# Mutating an antibody Fv against a bacterial response regulatory domain

A helical leucine, touched by three antibody side chains at once, marks this site on the target, a bacterial response regulatory domain-containing protein. Around it lie alanines, polar side chains and a couple of acids. None of these antibodies has been made or assayed, so structures and outcomes alike are predictions.

Target: MQIGVDSQRSIENKRVFVVESDEINSMGLQFMLADENETHVLSSVSAAIDKSQAWPPHLVLLGIGLIRSEGATLINLIKAAMNNVRILLVCDSADDSAVKAALAQGADGTLLTPLRIETVRRKVDSALGRAVPISIPVVRS

Starting Fv: VH: QVQLQESGPGLVKPSQTLSLTCSFSGFPFNNALQGIGWIRQPSGKGLEWLAHIYGEGVKFYNPSLKSRLTISKDTSKNQVSLKITSVTAADTAVYFCAHFWLKLDSQDYWGQGTLVTVSS VL: DIQMTQSTSSLSASVGDRVTITCRASQSIYSYLNWYQQKPGKAVKLLIYYASSLQSGVPSRFSGSGSGTDYTLTISSLQQEDFATYFCQQGLSSPITFGQGTKLEIK

Backbone model:
Amino acid sequence: MQIGVDSQRSIENKRVFVVESDEINSMGLQFMLADENETHVLSSVSAAIDKSQAWPPHLVLLGIGLIRSEGATLINLIKAAMNNVRILLVCDSADDSAVKAALAQGADGTLLTPLRIETVRRKVDSALGRAVPISIPVVRS
Amino acid sequence: QVQLQESGPGLVKPSQTLSLTCSFSGFPFNNALQGIGWIRQPSGKGLEWLAHIYGEGVKFYNPSLKSRLTISKDTSKNQVSLKITSVTAADTAVYFCAHFWLKLDSQDYWGQGTLVTVSS
Amino acid sequence: DIQMTQSTSSLSASVGDRVTITCRASQSIYSYLNWYQQKPGKAVKLLIYYASSLQSGVPSRFSGSGSGTDYTLTISSLQQEDFATYFCQQGLSSPITFGQGTKLEIK
């Protein structure tokens, strides 16, 4: 159930795929992001590539378990199949070799578990080009 | 039973186009994570990857050869083809096709290879 | 491009010997490294995937190790059927690249 919509943050809908084998993480991500994005949960990378042909995403949230089972070249395949897509890895540690391999292959960042709504929304907005770090002008020393 | 068989011309003259066909059976080739690729081996030398194509049509080429290579698939015939333009003696090799999955513990399946000689 | 180097092109060994074959990547490959066996007239066979994981049906005398850029294949007690050419292959990124091979011959 979605509670509270911040319409100031969702002027332009972007397309987000959640490709995560852990159901709790995938449902949590859908809950956190659906108010501000067109968010789809896909059960496999193959299903995501199929859907992307007619409905290309701007962002893929990719569970690290898929990299561990399918290899880091999965990043190359997703980037080739989905033009200009950004990829955030859903993982429990940035020090994992699978995470390092995926980042080396062109993944654009990480979402660390446990997932927190404010952190997830901030990182997704940044990956989508929404979270411009515009602040009140400060005196530059 | 998974089988792949390469076919090609055997002998090709320099500057001509080399055309190779990989005929496969025993599996559908329709998954985005399935690949069929071409690898060659000059006599007494190592293996060189040329290109591969995934079941949904995404293609990858060896950058050193990309301008000369074309990979394609014909799903109705269970075939994957490779063309190499402007061949020279350096293209003389045994050519293999192979089927693989993007899955770390999956088995690769290779054809027996077909020899192609580039000679006047 | 990631270059794979097998510095030894040929090794001579006797049945029963412990043999190691080395492979070096030009940059870190995070254990995305396979070992293949090639014999004349036979299909190429995957032995080791992900640097150290033994493929199903491969004898336990084969093992792999390494990390970063440096990897090894070990045969703990060489058998008659193990005389072949061995290739490493990086599976991290395109273009897919192989080592030039190490031929293991009977002494």

Numbering runs sequentially along each chain rather than by an antibody scheme. Antibody residues are labelled VH or VL, and unlabelled residues belong to the target. Each variant is built on the working design, the best so far, and compared with it.

## VL p.Tyr50Trp + p.Leu92Tyr

This variant scores below the starting Fv, which remains the working design. In CDR-L2, VL Tyr50 only grazes Ser97, and tryptophan finds no lasting partner. In CDR-L3, VL Tyr92 keeps leucine's packing on Ala101 and Gln105, hydrogen-bonds to both and reaches Ala72. Meanwhile, VL Tyr32 gains a bond to the Ala72 backbone but leaves Ala101. With so much gained, the contacts do not explain the drop.

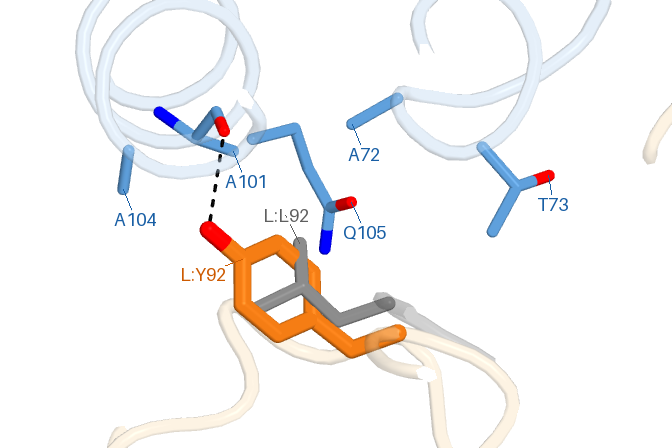
VL p.Leu92Tyr is shown with the old side chain gray, the new one orange, and target Ala72, Ala101 and Gln105 blue. Only one of the repeated predictions is pictured each time, with dashes for its possible hydrogen bonds; a bond that most other predictions lack is treated as absent in the text.

## VH p.Leu102His + p.Lys103Ala

Predicted affinity falls sharply, and neither CDR-H3 mutation is kept. VH Leu102 rests against Thr73, Leu74 and the central Leu77, whereas VH Lys103 just brushes Ser69 and Glu70. The variant cannot be placed reliably, so its contacts are unknown. A polar imidazole plausibly suits this largely hydrophobic patch less well than leucine does.

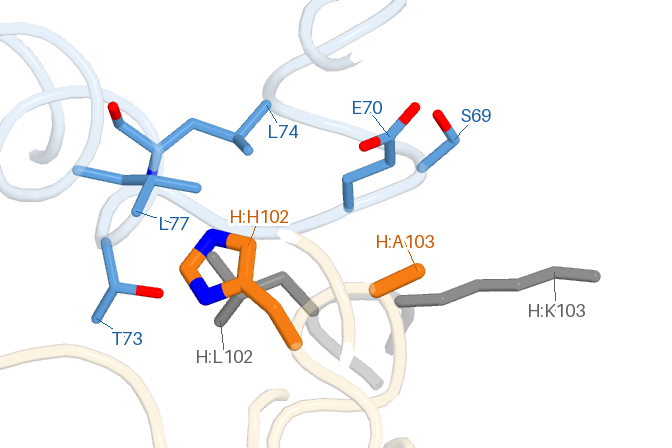
VH p.Leu102His + p.Lys103Ala appears beside target Ser69, Glu70, Thr73, Leu74 and Leu77.

## VH p.Glu56Arg + p.Lys103Ser

The pair scores above the working design and replaces it. In CDR-H2, VH Glu56 holds a negative charge near Asp50, and arginine turns that repulsion into a salt bridge. VH Ser103 stays as peripheral as the lysine. Elsewhere, gains include VH Leu33 on Glu70 and VH Val58 on Ala80, while VL Leu92 leaves Ala101. Charge reversal is the likeliest explanation, though it is not tested alone.

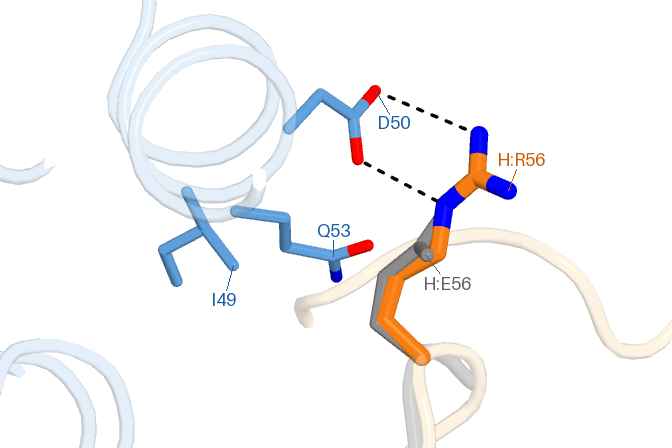
VH p.Glu56Arg is drawn with target Ile49, Asp50 and Gln53.

## VH p.Arg56Lys + p.Ser103Asp

Here predicted affinity falls, so the working design stands. VH Lys56 still pairs with Asp50, and VH Asp103 still only skims Ser69 and Glu70, leaving no clear cause in the contacts. Arginine's broader charged group may pair better, or the new acid may be uncomfortable near Glu70.

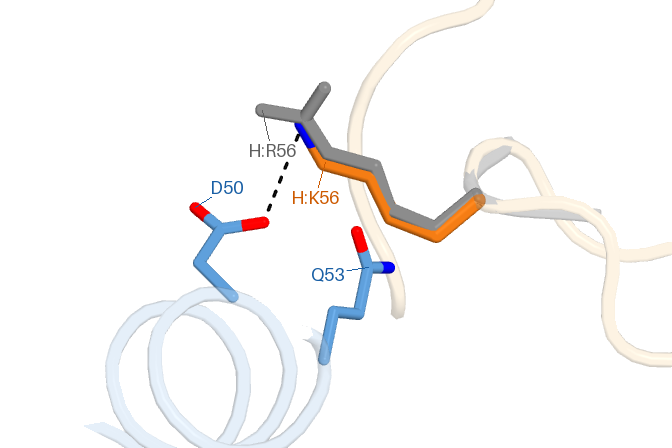
VH p.Arg56Lys is shown near target Asp50 and Gln53.

## VH p.Leu102Phe + VL p.Leu92Ser

This combination scores far below the working design and is dropped. No dependable binding geometry emerges. Phenylalanine is still hydrophobic, but its rigid ring may not fit where VH Leu102 meets Thr73, Leu74 and Leu77. Serine could also forfeit the packing of VL Leu92 against Gln105.

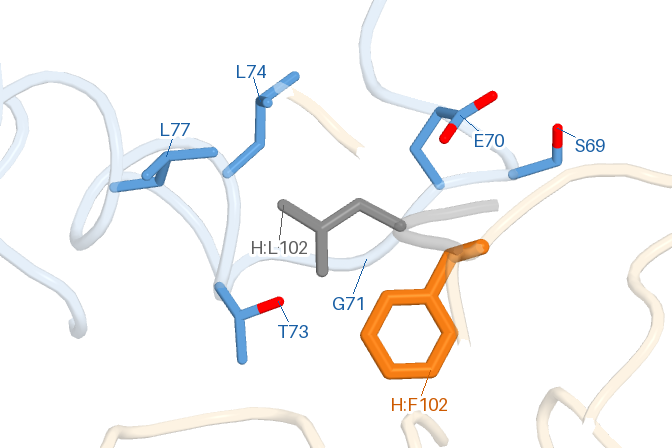
VH p.Leu102Phe appears with target residues including Thr73, Leu74 and Leu77.

## VH p.Tyr54Leu + p.Val58Phe + p.Leu102Met + p.Ser103Asn

A large fall in predicted affinity rules this set out. In the working design, VH Tyr54, VH Val58 and VH Leu102 converge on Leu77, with the valine also covering Ala80 and Ala81. The new complex is too uncertain to read. All three replacements are hydrophobic, which suggests that shape matters too, although no single mutation can be blamed.

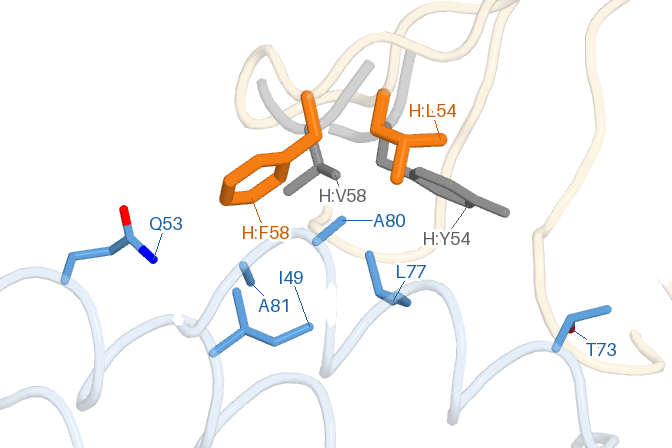
VH p.Tyr54Leu + p.Val58Phe is drawn with target residues including Leu77, Ala80 and Ala81.

## VH p.Ala32Gln + VL p.Ser93Glu

The variant scores far below the working design and is set aside. VH Ala32 in CDR-H1 lies against Ser46 and Ile49, while VL Ser93 hardly reaches Asn76 and Gln105. Glutamine may be too long for the alanine's space, but without a trustworthy structure, the added acid remains a suspect as well.

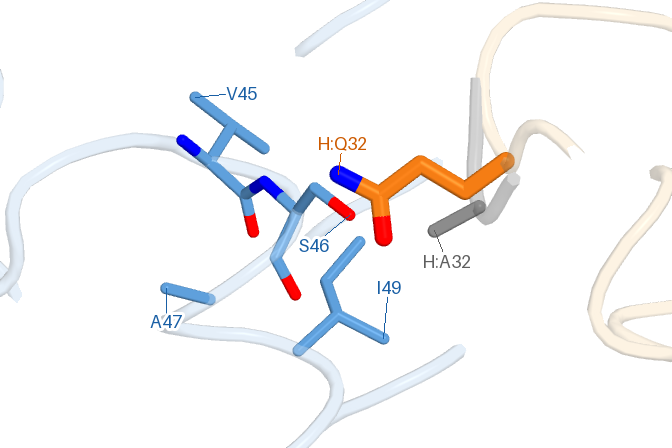
VH p.Ala32Gln sits beside target Val45, Ser46, Ala47 and Ile49.

## VH p.Arg56Ser + p.Leu102Tyr + p.Ser103Gln + VL p.Ser93Asn

Predicted affinity falls steeply, and nothing carries forward. The Fv has no convincing placement. Serine cannot reproduce the salt bridge from VH Arg56 to Asp50, and VH Tyr102 brings a bulky, polar-tipped ring to the Leu74 and Leu77 patch. Either seems a likelier cause than the other two mutations, which replace serines at the fringe.

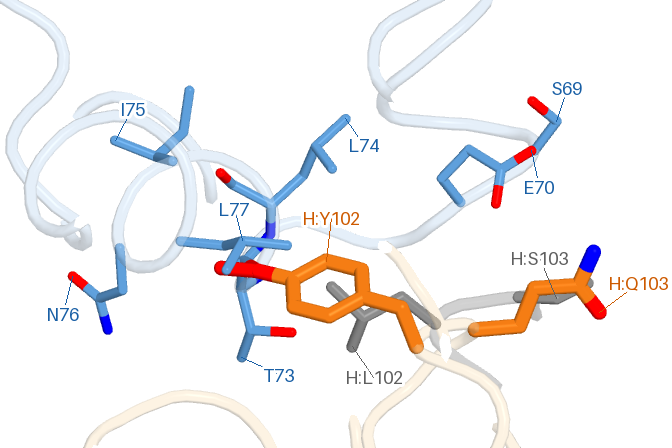
VH p.Leu102Tyr + p.Ser103Gln is shown with target residues including Ser69, Glu70, Leu74 and Leu77.

## VH p.Gly55Ala + p.Asp105Ser

With these mutations predicted affinity rises, and both join the working design. Neither position holds a steady contact with the target, before or after. The VH Ala32 backbone gains a hydrogen bond to Ser46, while VH Leu104 loses its backbone bond to Ser69, a trade that does not explain the gain. Alanine might stiffen CDR-H2, and removing a CDR-H3 acid might help against a site bearing Glu70.

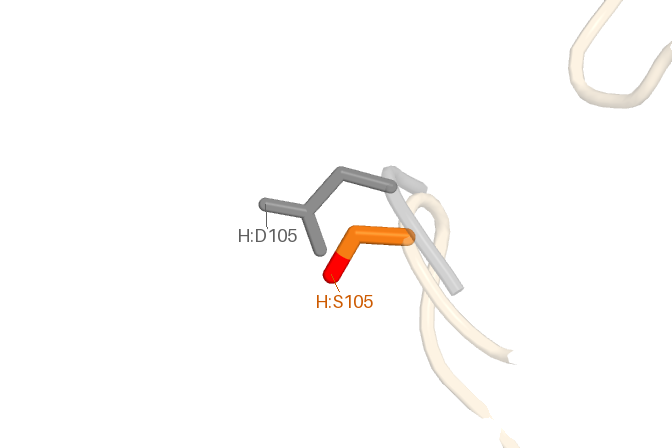
VH p.Asp105Ser is shown with no target residue near enough to draw.

## VH p.Phe60Ile + VL p.Gly91Tyr

Together these score far below the working design and are discarded. VH Ile60 retains phenylalanine's contact with Ala80, and VL Tyr91 packs against Thr73, which glycine scarcely reaches. VL Tyr32 and VL Leu92 both pick up Ala101, but the bond from VH Ala32 to Ser46 disappears. That hardly accounts for so large a drop; perhaps a ring in place of glycine strains CDR-L3.

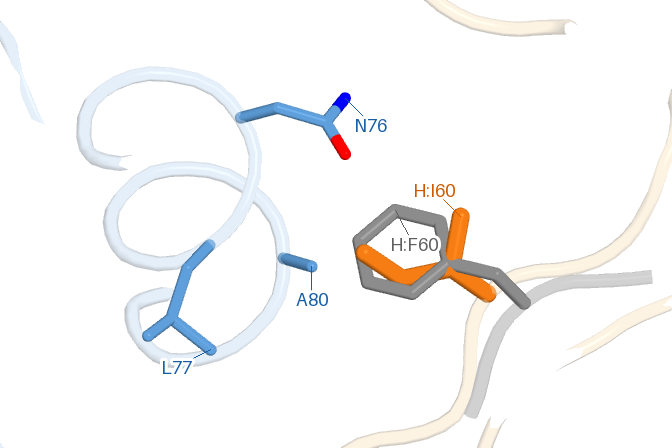
VH p.Phe60Ile appears next to target Asn76, Leu77 and Ala80.

## VH p.Arg56Gly + VL p.Ser93Arg

Predicted affinity falls a long way, leaving the working design unchanged. By now VH Arg56 lies along Ile49, Asp50 and Gln53, forming its salt bridge and a backbone hydrogen bond to Gln53. Glycine loses all of this. VL Arg93 adds a hydrogen bond to the Ala104 backbone, apparently too little to compensate.

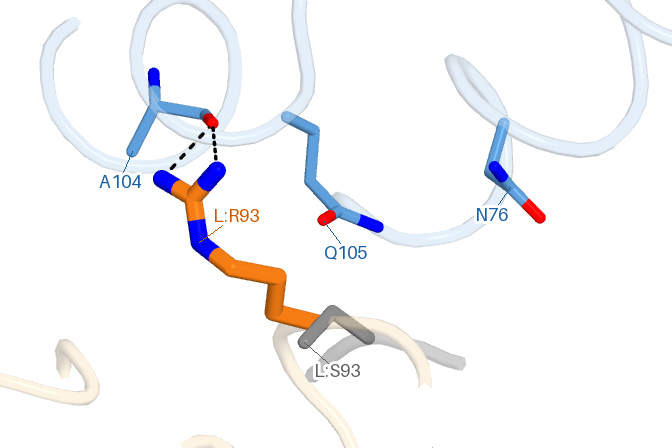
VL p.Ser93Arg is drawn with target Asn76, Ala104 and Gln105.

## VH p.Tyr54Asn + VL p.Leu92Tyr

This pairing scores far below the working design and is not retained. VH Asn54 makes only glancing contact with Leu77, where tyrosine packs. VH Val58 also loses Leu77, and VH Leu102 loses Leu74, although VH Phe60 gains Leu77. New hydrogen bonds form, including one from VL Tyr92 to the Ala101 backbone. Weakened hydrophobic packing probably outweighs them, but VL Tyr92 may carry its own cost, since both variants containing it score lower.

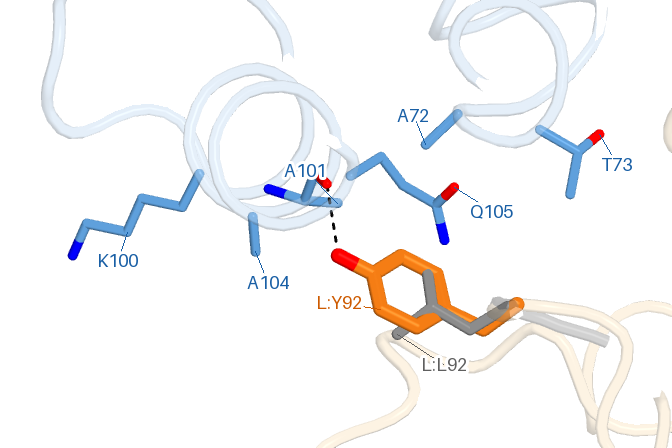
VL p.Leu92Tyr is shown among target residues including Ala72, Ala101 and Gln105.

## VL p.Gln55Leu + p.Ser94Ala + p.Pro95Asp + p.Ile96Leu

The set scores above the working design, and all four mutations are adopted. None of the original residues engages the target steadily, and among the new ones only VL Ala94 does, packing on Asn76 and hydrogen-bonding to it through the antibody backbone. VH Asn31 now bonds to Ser46, VH Leu104 recovers its backbone bond to Ser69, and VL Tyr32 trades its Ala72 bond for packing on Ala101. Replacing proline may let CDR-L3 settle differently, but the credit belongs to the group.

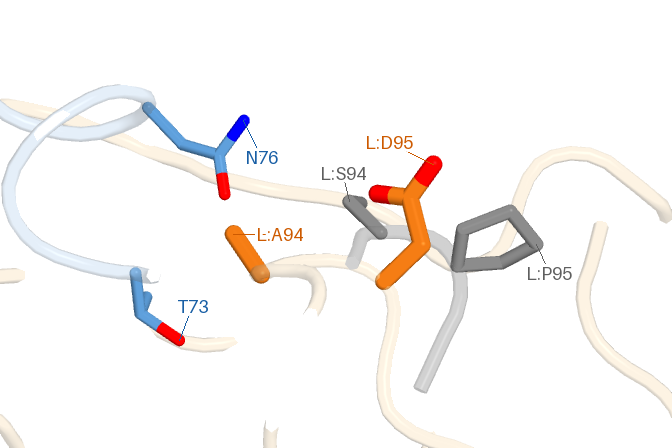
VL p.Ser94Ala + p.Pro95Asp appears with target Thr73 and Asn76.

## VH p.Leu33Ile + p.Arg56Trp

Predicted affinity falls, and both mutations are left behind. VH Ile33, like the leucine, makes only faint contacts. VH Trp56 leans on Asp50 but cannot form a salt bridge, and it lacks arginine's packing on Ile49 and Gln53. Bulk seems a poor substitute for a long, positive side chain here.

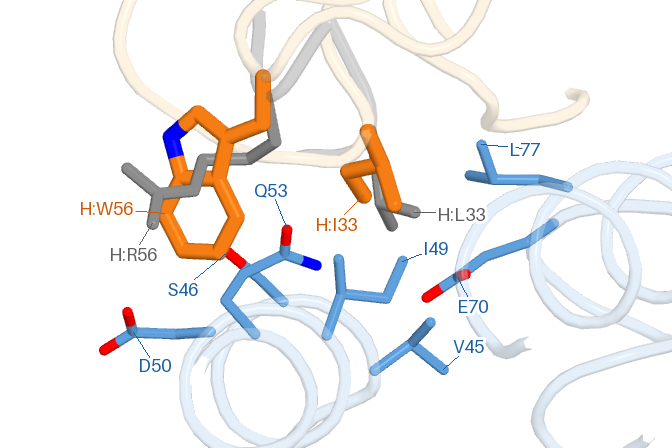
VH p.Leu33Ile + p.Arg56Trp is drawn with target residues including Val45, Ile49, Asp50 and Gln53.

## VH p.Ala32Lys + p.Tyr54Glu

These mutations score far below the working design, which is kept. No reliable complex is predicted. Lysine may crowd the spot where VH Ala32 meets Ser46 and Ile49, while glutamate would put a charge where VH Tyr54 covers Leu77. Burying an unpaired charge is generally costly.

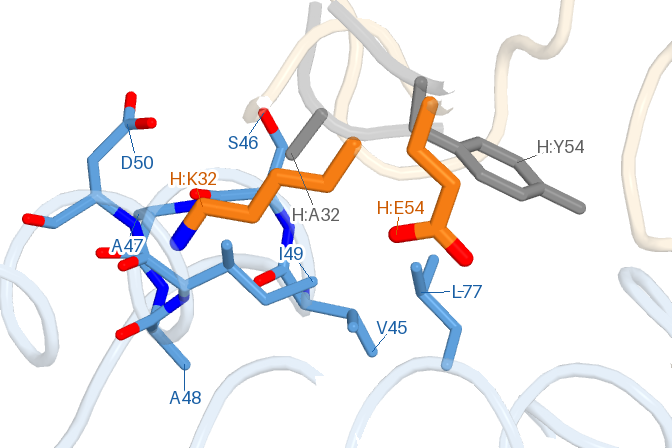
VH p.Ala32Lys + p.Tyr54Glu is laid onto the earlier design's pose, near target Ser46, Ile49, Asp50 and Leu77.

## The resulting Fv and what the target wants

The best design carries VH p.Gly55Ala + p.Glu56Arg + p.Lys103Ser + p.Asp105Ser and VL p.Gln55Leu + p.Ser94Ala + p.Pro95Asp + p.Ile96Leu. It scores far above the start, and its interface is predicted with confidence.

Final Fv: VH: QVQLQESGPGLVKPSQTLSLTCSFSGFPFNNALQGIGWIRQPSGKGLEWLAHIYARGVKFYNPSLKSRLTISKDTSKNQVSLKITSVTAADTAVYFCAHFWLSLSSQDYWGQGTLVTVSS VL: DIQMTQSTSSLSASVGDRVTITCRASQSIYSYLNWYQQKPGKAVKLLIYYASSLLSGVPSRFSGSGSGTDYTLTISSLQQEDFATYFCQQGLSADLTFGQGTKLEIK

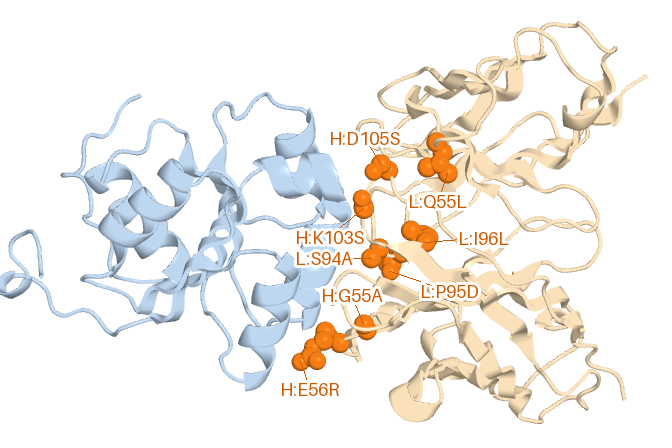
The whole final complex shows the target in pale blue, the Fv in pale orange, and side chains that differ from the start as orange spheres.

The predictions favor a closely fitted hydrophobic cover over Leu77 and its neighbors: aromatic VH Tyr54 and VH Phe60 with aliphatic VH Val58 and VH Leu102. Every variant replacing VH Leu102 scores far lower, though each also carries other mutations. Opposite Asp50 they favor a positive charge, with VH Arg56 the best-supported choice.

Around that core, the favored design keeps small residues at VH Ala32 by Ser46 and Ile49, VL Gly91 by Thr73, and VL Ala94 by Asn76, all making backbone hydrogen bonds. VH Leu104 covers Ser69 through Gly71, while VL Tyr30, VL Tyr32 and VL Leu92 surround Ala101.

The predictions argue against an acid facing Asp50, rings replacing VH Leu102, small polar or charged replacements for VH Tyr54, and bulk at VH Ala32 or VL Gly91. Extra hydrogen bonds at the rim do not appear to repay a loss of central packing or of the salt bridge.